Antibody Fv mutations against a Sphingomonas DUF6894 domain-containing protein

Target sequence (possibly one domain of the protein): MQRYRFQFGDVGGFAGETLESDHSSGEDAMCDAARTAAEMLKEQAQAGPGLNGFTITIVGPDGQAVGGIEVLIRGPSDRL

Starting Fv: VH: EVHLVESGGALVKPGGSLKLSCAASGFTIKFKNISWVRQTPDKRLEWVATIAGIKGSQYYPDSVKGQFTISRDNAKNTLYLQMSSLKSEDTAMYYCSIHASLDSAYWGQGTSVTVSS VL: DVLMTQTPLSLPVSLGDQASISCKSSQSLLDFFGYNRLEWYLQKPGQSPKLLVYKASNLGSGVPDRFSGSGSGTDFTLKISRVEAEDLGTYYCFQTSNNTMAFGGGTKLEIK

Predicted complex (target, then binder):
């Protein structure tokens, strides 16, 4: 088990919050980040209108990014 | 529809304290990174605090660390800045802001703080 | 902390001129997702700053296409292809990386 860090950001760029968790691999850390992203999106939707995209950057024990999740919210008038 | 309104700016003596408010409407502050930015009389813009949406983690530049405290009340949809040990260098217009989320950024109109004998 | 160096401090122009403003950061602003975390703002007298460019090169909502941003890493440029009276004011570059924020010192665009 090694220490990973999830750095949270919005799509516009500020990485505000960092959480730490222990995982046996980068792949296991990615699965936990995906679960976290799903929970965040669900909580936003339950709070009502105003959904926002966000990012999670997964930083491994050596301080290098091992992966990331980007959640994009696009409306009908947004450029795709 | 996003609207930010700052209040609580005043004339304060050196060493004094002041609490600023930023009322938000058109969105829920709980999930946003929201910041305080000040503009000094020489027109320089300075970041002074950010609160991160998920757990409410607080970030400050070294220049105000230990002097300012950012907080929020999610039920009131309101952001706060508690300022203490105020100095003349803290004289500025104080804005709350949400920096670019996709193609838009939001700033209030600001509230004026003057620290003078 | 990230140091942002903006030049020139003052840029006198005639209407219709091209204008160019430089911004340099002490650290790379490129994030894991490939975005440069650099914005440009215009502040007119008596107003709050208004977004012009985000992610170094994307125009903000309602911003005319005579504005353009370019650059990557540490070196960034804002260009105005043909200055109009509405473009006068103070321009700021701004970074949101490494859990910090920083502004450039500003460039005043004014009629000579």
């Amino acid at each position: 088990m090694q220490r990973y860090r999830f750095q949270f950001g919005d799509v516009g760029g500020f990485a505000g919050e960092t959480l730490e968790s222990d995982h046996s691999s980068g792949e296991d850390a990615m699965c936990d980040a995906a679960r976290t992203a799903a929970e965040m999106l669900k909580e936003q939707a339950q709070a009502g209108p105003g959904l926002n995209g966000f990012t999670i950057t997964i930083v491994g024990p050596d301080g290098q990014a091992v992966g990331g999740i980007e959640v994009l919210i696009r409306g009908p008038s947004d450029r795709l | 529809e996003v609207h930010l309104v700052e209040s609580g700016g005043a004339l304060v003596k050196p060493g004094g304290s002041l609490k600023l408010s930023c009322a938000a409407s058109g969105f829920t502050i709980k999930f946003k990174n929201i910041s305080w930015v000040r503009q000094t009389p020489d027109k320089r813009l300075e970041w002074v605090a950010t609160i991160a949406g998920i757990k409410g983690s607080q970030y400050y530049p070294d220049s105000v660390k230990g002097q300012f405290t950012i907080s929020r009340d999610n039920a009131k949809n309101t952001l706060y800045l508690q300022m203490s040990s105020l100095k003349s260098e803290d004289t500025a217009m104080y804005y709350c802001s949400i920096h670019a989320s996709l193609d838009s950024a939001y700033w209030g109109q600001g509230t004026s703080v003057t620290v003078s004998s | 902390d990230v140091l942002m160096t903006q030049t020139p401090l003052s840029l006198p122009v005639s209407l219709g001129d091209q204008a160019s403003i430089s911004c340099k950061s002490s650290q790379s602003l490129l994030d894991f997702f490939g975005y440069n975390r650099l914005e440009w703002y215009l502040q007119k007298p008596g107003q709050s700053p208004k977004l012009l460019v985000y992610k170094a090169s994307n125009l903000g909502s309602g911003v005319p296409d005579r504005f353009s941003g370019s650059g990557s890493g540490t070196d960034f440029t804002l260009k105005i292809s043909r200055v109009e009276a509405e473009d006068l004011g103070t321009y700021y570059c701004f970074q949101t990386s490494n859990n910090t924020m920083a502004f450039g010192g500003g460039t005043k665009l004014e009629i000579k």

The site centers on the target's glycine-rich loop, Asp10 to Gly16, and the strand that follows through Leu19. Both chains of the starting Fv meet this loop. The heavy chain also reaches a target helix bearing Met40, Glu43, Gln44 and Ala47, while light-chain CDR-L1 lies across the target strands around Thr55 and Gly67 to Glu70.

All structures and binding effects here are computed, so they are plausible estimates rather than measurements. Numbering is sequential along each chain, and residues without a chain label belong to the target. Each trial mutates the parent, the best design so far.

Trial 1. Heavy-chain p.Leu102Ala shortens a CDR-H3 residue with no lasting target contact. Light-chain p.Phe33Trp enlarges a CDR-L1 ring resting on Thr55, Gly68, Ile69 and Glu70. Modeling suggests that the binder retains its affinity, and the parent stays. The tryptophan covers the same residues, the alanine only grazes Val11 and Ile73, and light-chain Phe32 loses Gly68. The larger ring apparently fits but finds nothing new.

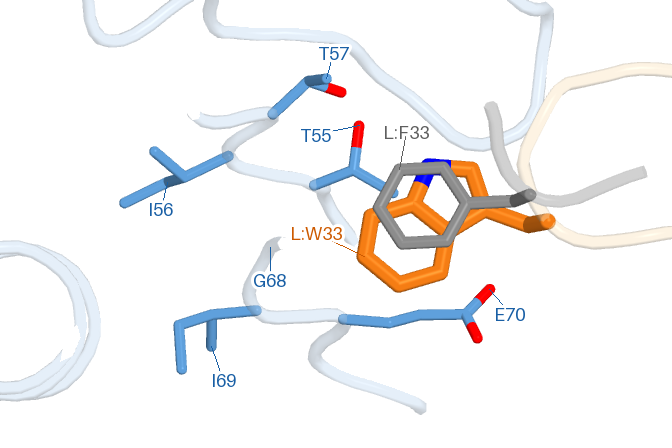
Light-chain p.Phe33Trp near Thr55 and Gly68 to Glu70, with the old side chain gray, the new one orange and target residues blue. The close-ups each come from a single predicted structure, whose polar contacts are dashed; some don't hold up in repeat predictions, and the text doesn't count them.

Trial 2. Heavy-chain p.Lys32Glu reverses the charge of a CDR-H1 residue hydrogen-bonded to Asn52. Light-chain p.Phe33Val removes the ring over Gly68 to Glu70, and light-chain p.Asn99Val replaces a CDR-L3 residue touching Ala15. The predicted binding verdict is strongly unfavorable, and none is kept. The variant cannot be placed reliably on the target. Disturbing separate patches at once may be too much, but no single mutation can be blamed.

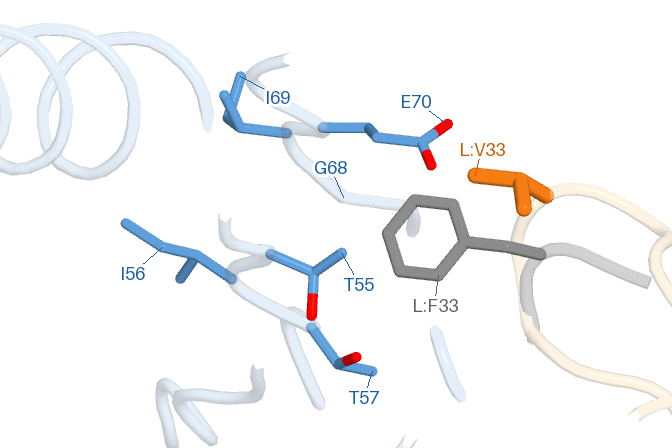
Light-chain p.Phe33Val beside Thr55 to Thr57 and Gly68 to Glu70.

Trial 3. Heavy-chain p.Lys55Gly strips a CDR-H2 side chain lying on Glu17 and Leu19. Light-chain p.Phe32Asp replaces the ring on Thr57, Ala65, Gly67 and Gly68, and light-chain p.Phe33Leu replaces its neighbor over Ile69. Put simply, the binder is predicted to stick less tightly, so the parent stands. Its position becomes uncertain. Glycines leave a strand's flat backbone exposed, which probably suits an aromatic ring better than a charged aspartate.

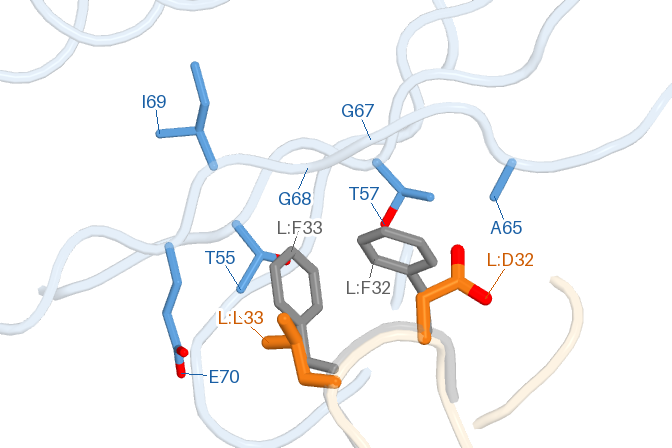
Light-chain p.Phe32Asp and p.Phe33Leu, laid onto the parent's pose, near Thr57, Ala65 and Gly67 to Glu70.

Trial 4. Heavy-chain p.Gly53Gln adds a side chain where CDR-H2 brushes Glu17. Light-chain p.Phe33Val removes the ring over Gly68 to Glu70, and light-chain p.Arg37Tyr replaces a CDR-L1 arginine that hydrogen-bonds to the Val11 and Gly12 backbone. If these mutations were made, binding would be expected to stay about the same, and they are not adopted. The glutamine bonds to the Gly9 backbone, the tyrosine rests on Gly12 and Gly13, and heavy-chain Gly56 and Ser57 gain bonds to Glu17. The valine has no stable contact, and heavy-chain Lys32 loses its Asn52 bond. Gains may offset losses, but the ring at light-chain 33 is evidently not indispensable.

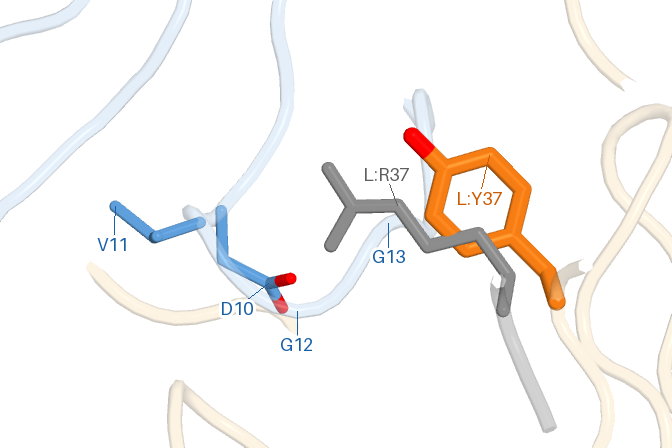
Light-chain p.Arg37Tyr beside Asp10 to Gly13.

Trial 5. Heavy-chain p.Asn33Phe replaces a CDR-H1 residue that touches Phe14 and hydrogen-bonds to its backbone. Heavy-chain p.Ile54Val trims a CDR-H2 contact with Met40, and light-chain p.Arg37Tyr replaces the arginine bonded to Val11 and Gly12. Modeling suggests that the binder gains affinity, and this variant becomes the parent. The phenylalanine spreads over Gly9, Asp10 and Phe14, the tyrosine lies on Gly12 and Gly13, and the valine only skims Glu17 and Glu43. Heavy-chain Ser57 gains a bond to Glu17, and heavy-chain Val2 and Lys32 reach Leu80. Covering the loop with rings plausibly repays the lost hydrogen bonds, though the mutations share the credit.

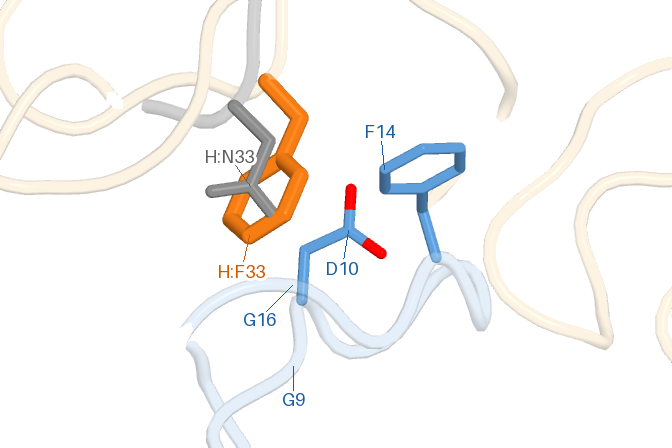
Heavy-chain p.Asn33Phe with Gly9, Asp10, Phe14 and Gly16.

Trial 6. Heavy-chain p.Lys32Tyr replaces the lysine on Asn52 and Leu80, and heavy-chain p.Phe33Leu replaces the ring on Gly9, Asp10 and Phe14. Light-chain p.Phe32Asn puts an amide where a ring covers Ala65, Gly67 and Gly68. For this set, the computed binding verdict is strongly unfavorable, and the parent is retained. No dependable complex emerges. Lost aromatic cover in both chains is a reasonable explanation, but the lost lysine may also matter.

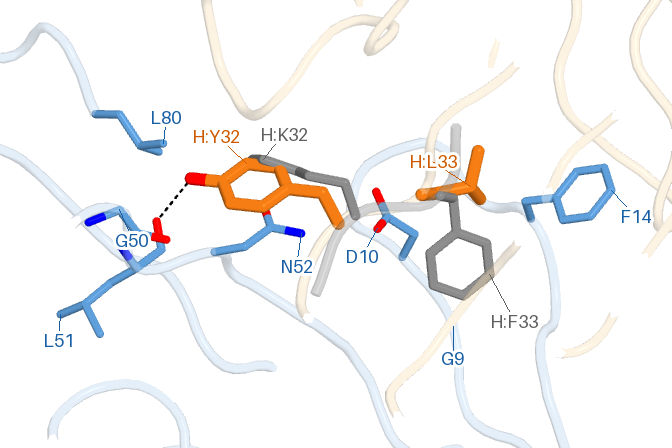
Heavy-chain p.Lys32Tyr and p.Phe33Leu near Gly9, Asp10, Phe14 and Asn52.

Trial 7. Heavy-chain p.Phe31Trp enlarges the CDR-H1 ring on Gln44, Ala47 and Asn52. Heavy-chain p.Val54Thr adds a hydroxyl near Glu17 and Glu43, and light-chain p.Lys55Ile replaces a CDR-L2 lysine bonded to the Val11 backbone. In short, the binder is predicted to stick much as before, so the parent stays. The pose shifts, with the tryptophan on Glu43 and Gln44, the threonine hydrogen-bonded to Glu17 and the isoleucine against Val11. Heavy-chain contacts with Leu80 disappear, so the new interactions seem merely to replace old ones.

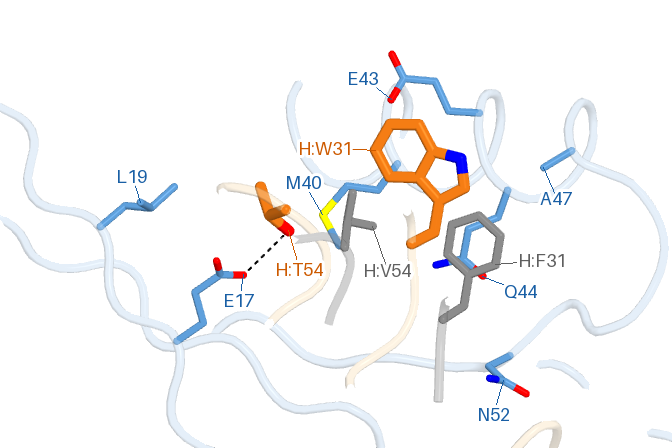
Heavy-chain p.Phe31Trp and p.Val54Thr with Glu17, Glu43, Gln44 and Ala47.

Trial 8. Heavy-chain p.Ser57Met removes a CDR-H2 hydroxyl bonded to Glu17, and heavy-chain p.Ser101Tyr enlarges a CDR-H3 residue touching Val11. Light-chain p.Phe33Ile replaces the ring on Thr55 and Gly68 to Glu70. With these mutations, binding is expected to be compromised, and they are dropped. The model finds no convincing placement. Methionine cannot reproduce the hydroxyl's bond and tyrosine may crowd the loop, although neither effect is isolated.

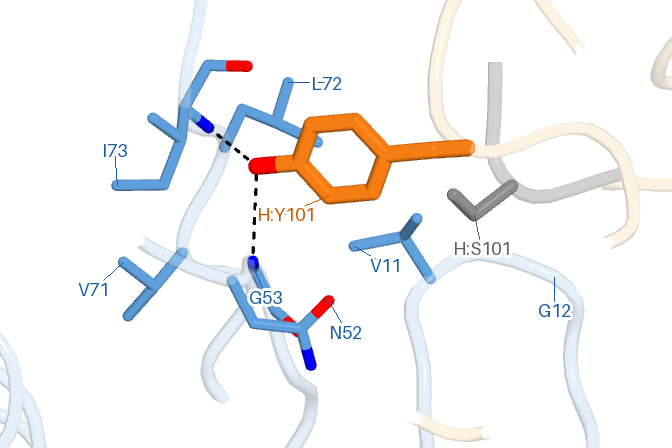
Heavy-chain p.Ser101Tyr near Val11, Gly12, Asn52 and Ile73.

Trial 9. Heavy-chain p.Tyr59Gln replaces a CDR-H2 ring that covers Phe14 and Gly16 and bonds to the Gly16 and Glu17 backbone. Light-chain p.Phe32Ile replaces the ring on Ala65, Gly67 and Gly68. Light-chain p.Thr96Asp alters a CDR-L3 residue bonded to the Gly12 and Phe14 backbone. Modeling suggests that the binder loses affinity, and the parent is kept. The binding mode is unresolved. Removing two rings while putting a negative charge near backbone carbonyls could account for the loss.

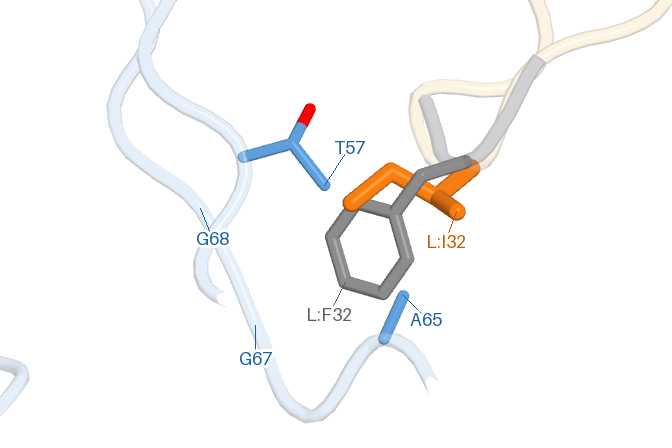
Light-chain p.Phe32Ile beside Thr57, Ala65, Gly67 and Gly68.

Trial 10. Heavy-chain p.Leu102Ile reshapes a CDR-H3 side chain that only grazes Arg74 and Arg79. Looking at this mutation, the predicted verdict is neutral, and it is not carried forward. The isoleucine rests on Leu80, the target's last residue. A contact with a probably mobile tail may be worth little.

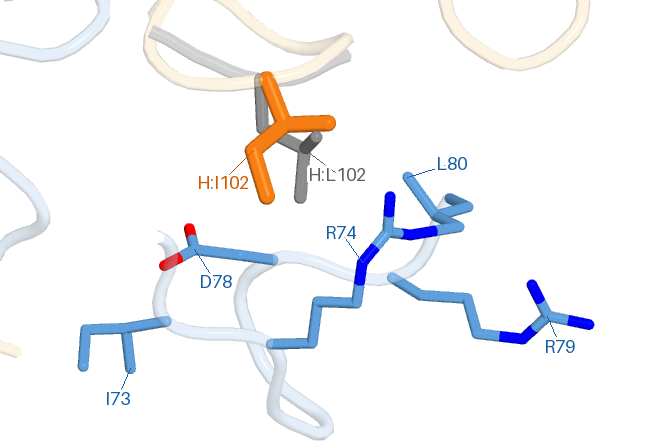
Heavy-chain p.Leu102Ile near Ile73, Arg74 and Asp78 to Leu80.

Trial 11. Heavy-chain p.Lys55Leu replaces a lysine that lies on Glu17 and bonds to it through its own backbone. Light-chain p.Asn98Gly removes a CDR-L3 side chain with no persistent contact. Put simply, the binder is predicted to stick more tightly, and this variant becomes the parent. The leucine keeps the Glu17 interactions and reaches Leu19, while the glycine forms backbone-to-backbone hydrogen bonds with Gly13 and Ala15. Heavy-chain Val54 now touches Phe8 and bonds to Glu17, and heavy-chain contacts with Leu80 fade. Leucine likely suits its nonpolar neighbor and glycine may let the backbones approach, but their contributions cannot be separated.

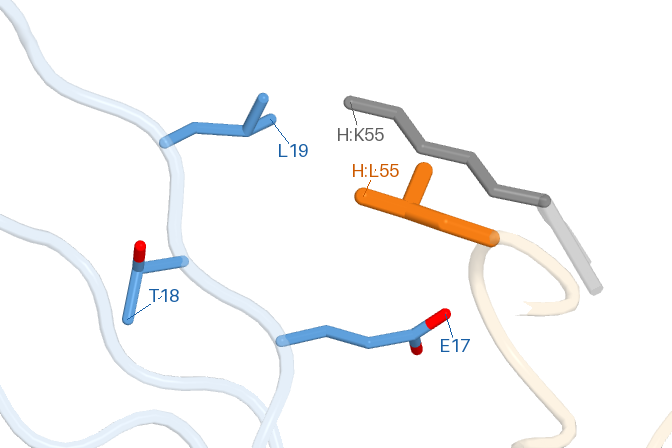
Heavy-chain p.Lys55Leu alongside Glu17, Thr18 and Leu19.

Trial 12. Heavy-chain p.Leu102Val shortens the residue that now brushes Ile73 and Arg74. If this mutation were made, binding would be expected to remain essentially untouched, so the parent stays. The valine just reaches Asp78, and heavy-chain Trp47 loses contact with Phe14. Alanine, isoleucine and valine all appear tolerated here, suggesting a peripheral position.

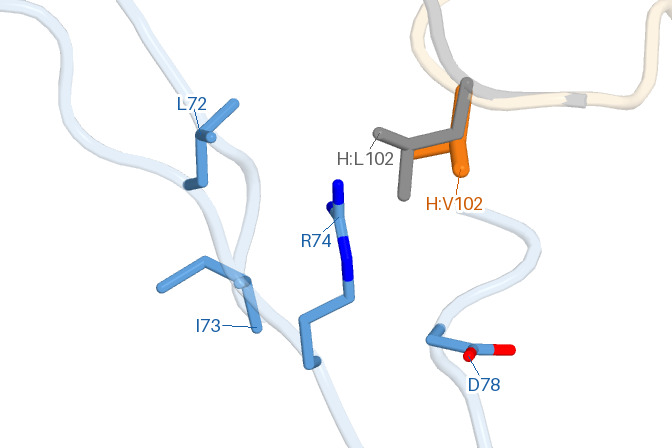
Heavy-chain p.Leu102Val near Leu72 to Arg74 and Asp78.

Trial 13. Heavy-chain p.Ala100Ile enlarges a CDR-H3 residue in slight contact with Gly12. Modeling suggests that affinity is retained, and the parent is unchanged. The isoleucine only skims Val11 and Asn52. Heavy-chain Lys32 moves its hydrogen bond from Asn52 to the Gly50 backbone, heavy-chain Thr28 gains one to Ala47, and heavy-chain His99 loses one to Asp10. The added bulk seems to rearrange its neighbors without filling a pocket.

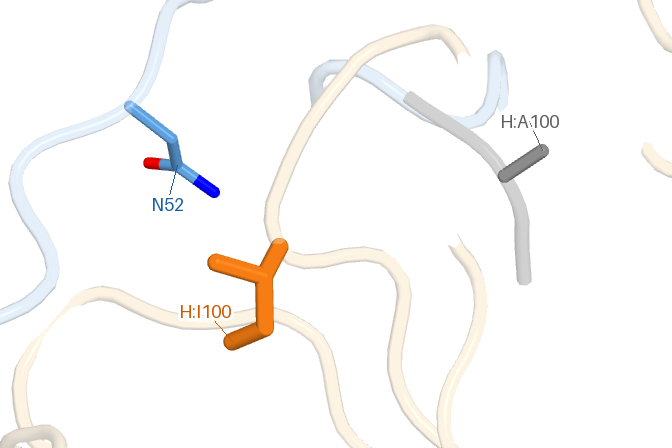
Heavy-chain p.Ala100Ile near Asn52, with the parent laid onto the new pose.

Trial 14. Heavy-chain p.Lys32Glu reverses the charge of the residue bonded to Asn52, and light-chain p.Ser97Ala removes a CDR-L3 hydroxyl from a residue grazing Gly13. The computed verdict on binding is unfavorable, and neither is kept. The glutamate still bonds to Asn52 and adds a salt bridge to Arg79, while the alanine remains at Gly13. The heavy chain gains further contacts with Asp78 and Arg79, but heavy-chain Val54 leaves Phe8. Tail contacts may be poor compensation for lost packing in the main site.

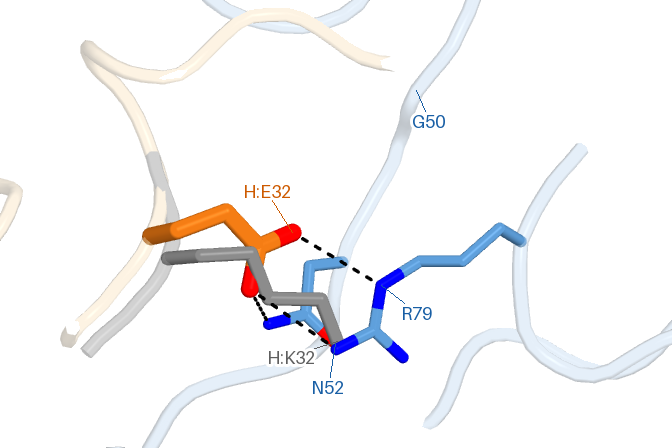
Heavy-chain p.Lys32Glu with Gly50, Asn52 and Arg79.

Trial 15. Heavy-chain p.Lys32Glu, on its own, replaces the lysine that touches and hydrogen-bonds to Asn52. Put simply, the binder is predicted to stick less tightly, so the lysine stays. The glutamate hardly reaches Asn52, and heavy-chain Val54 loses both Phe8 and its backbone bond to Glu17. This mutation alone is enough to set the design back, and may have contributed in trials 2 and 14. A long, positive side chain probably suits this acidic site better.

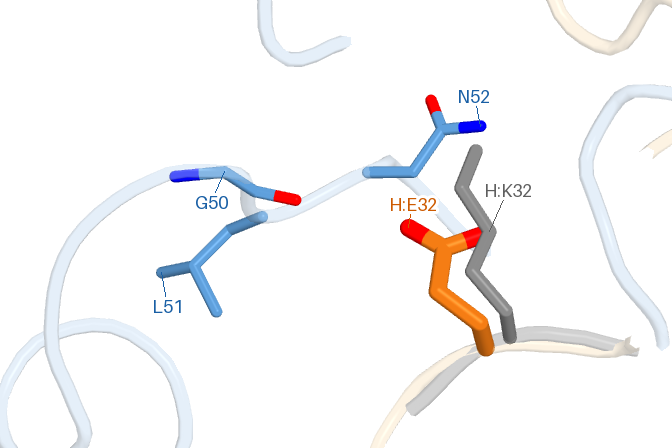
Heavy-chain p.Lys32Glu beside Gly50, Leu51 and Asn52.

Trial 16. Light-chain p.Tyr35His shrinks a CDR-L1 ring that leans on Glu70 and hydrogen-bonds to it. If this mutation were made, binding would be expected to improve, and the variant becomes the parent. The histidine keeps the bond without the packing. Heavy-chain Ser101 leaves Val11, and light-chain Gly98 loses its bond to Gly13. The contacts do not explain the gain, although a compact polar ring may suit the carboxylate.

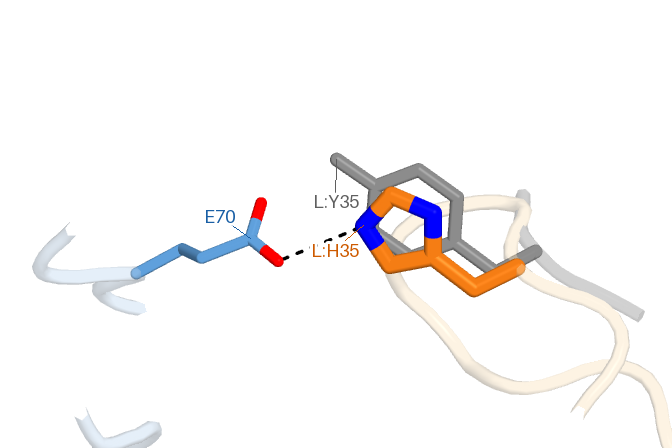
Light-chain p.Tyr35His beside Glu70.

Trial 17. Heavy-chain p.Leu55Val shortens the residue on Glu17 and Leu19, and light-chain p.Phe32Val removes the ring on Thr57, Ala65, Gly67 and Gly68. Light-chain p.Tyr54Ser changes a framework residue without a lasting target contact. Modeling suggests a large loss of affinity, and the parent stands. The heavy-chain valine keeps its contacts and the serine makes none, but the light-chain valine holds only Thr57. Heavy-chain Lys30 loses its salt bridge to Glu43, and heavy-chain Ser57 its bond to Glu17. The missing ring is the likeliest cause, since every variant lacking it fares worse, though always alongside other mutations.

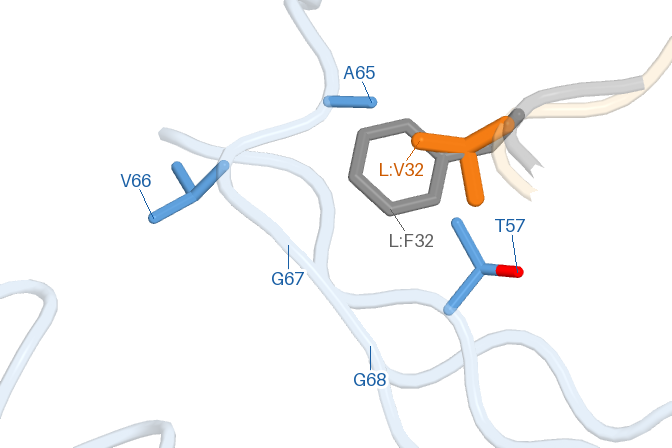
Light-chain p.Phe32Val beside Thr57 and Ala65 to Gly68.

The best design overall comes from trial 16. It carries heavy-chain p.Asn33Phe, p.Ile54Val and p.Lys55Leu with light-chain p.Tyr35His, p.Arg37Tyr and p.Asn98Gly. It is predicted to bind far better than the starting Fv, with moderate confidence in the modeled interface.

Final Fv: VH: EVHLVESGGALVKPGGSLKLSCAASGFTIKFKFISWVRQTPDKRLEWVATIAGVLGSQYYPDSVKGQFTISRDNAKNTLYLQMSSLKSEDTAMYYCSIHASLDSAYWGQGTSVTVSS VL: DVLMTQTPLSLPVSLGDQASISCKSSQSLLDFFGHNYLEWYLQKPGQSPKLLVYKASNLGSGVPDRFSGSGSGTDFTLKISRVEAEDLGTYYCFQTSGNTMAFGGGTKLEIK

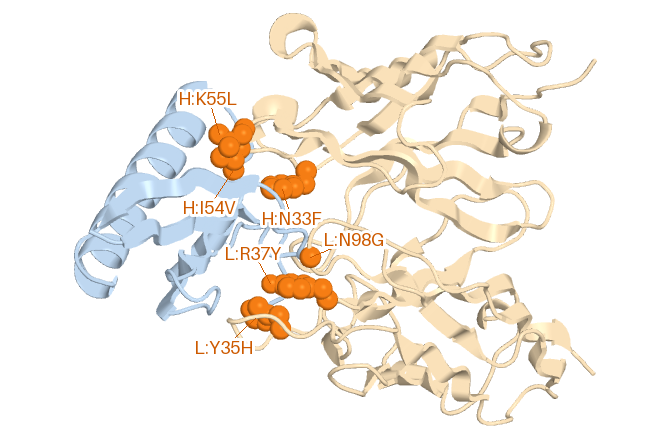
The whole final complex, with the target pale blue, the binder pale orange and side chains that differ from the start as orange spheres.

The predictions favor aromatic cover for the target's glycine-rich surfaces. Heavy-chain Phe33 and Tyr59 and light-chain Tyr37 lie on the loop around Phe14, while light-chain Thr96 and Gly98 bond to its backbone. Light-chain Phe32 covers Gly67 and Gly68, and its neighbor at light-chain 33 appears more forgiving. Along Glu17 to Leu19, the favored arrangement pairs backbone hydrogen bonds from heavy-chain 54 to 57 with nonpolar side chains at heavy-chain 54 and 55 and a hydroxyl at heavy-chain 57. Much of this rests on mutations tried in combination.

At the polar positions, the predictions favor histidine over tyrosine at light-chain 35, facing Glu70, and lysine over glutamate at heavy-chain 32, facing Asn52. Heavy-chain Lys30 and Phe31 hold the helix around Glu43, though their value is not tested in isolation. The modeled results argue against an acid at heavy-chain 32 or a nonaromatic residue at light-chain 32, and show no benefit from the nonpolar swaps at heavy-chain 100 and 102 or from reaching for the target's tail.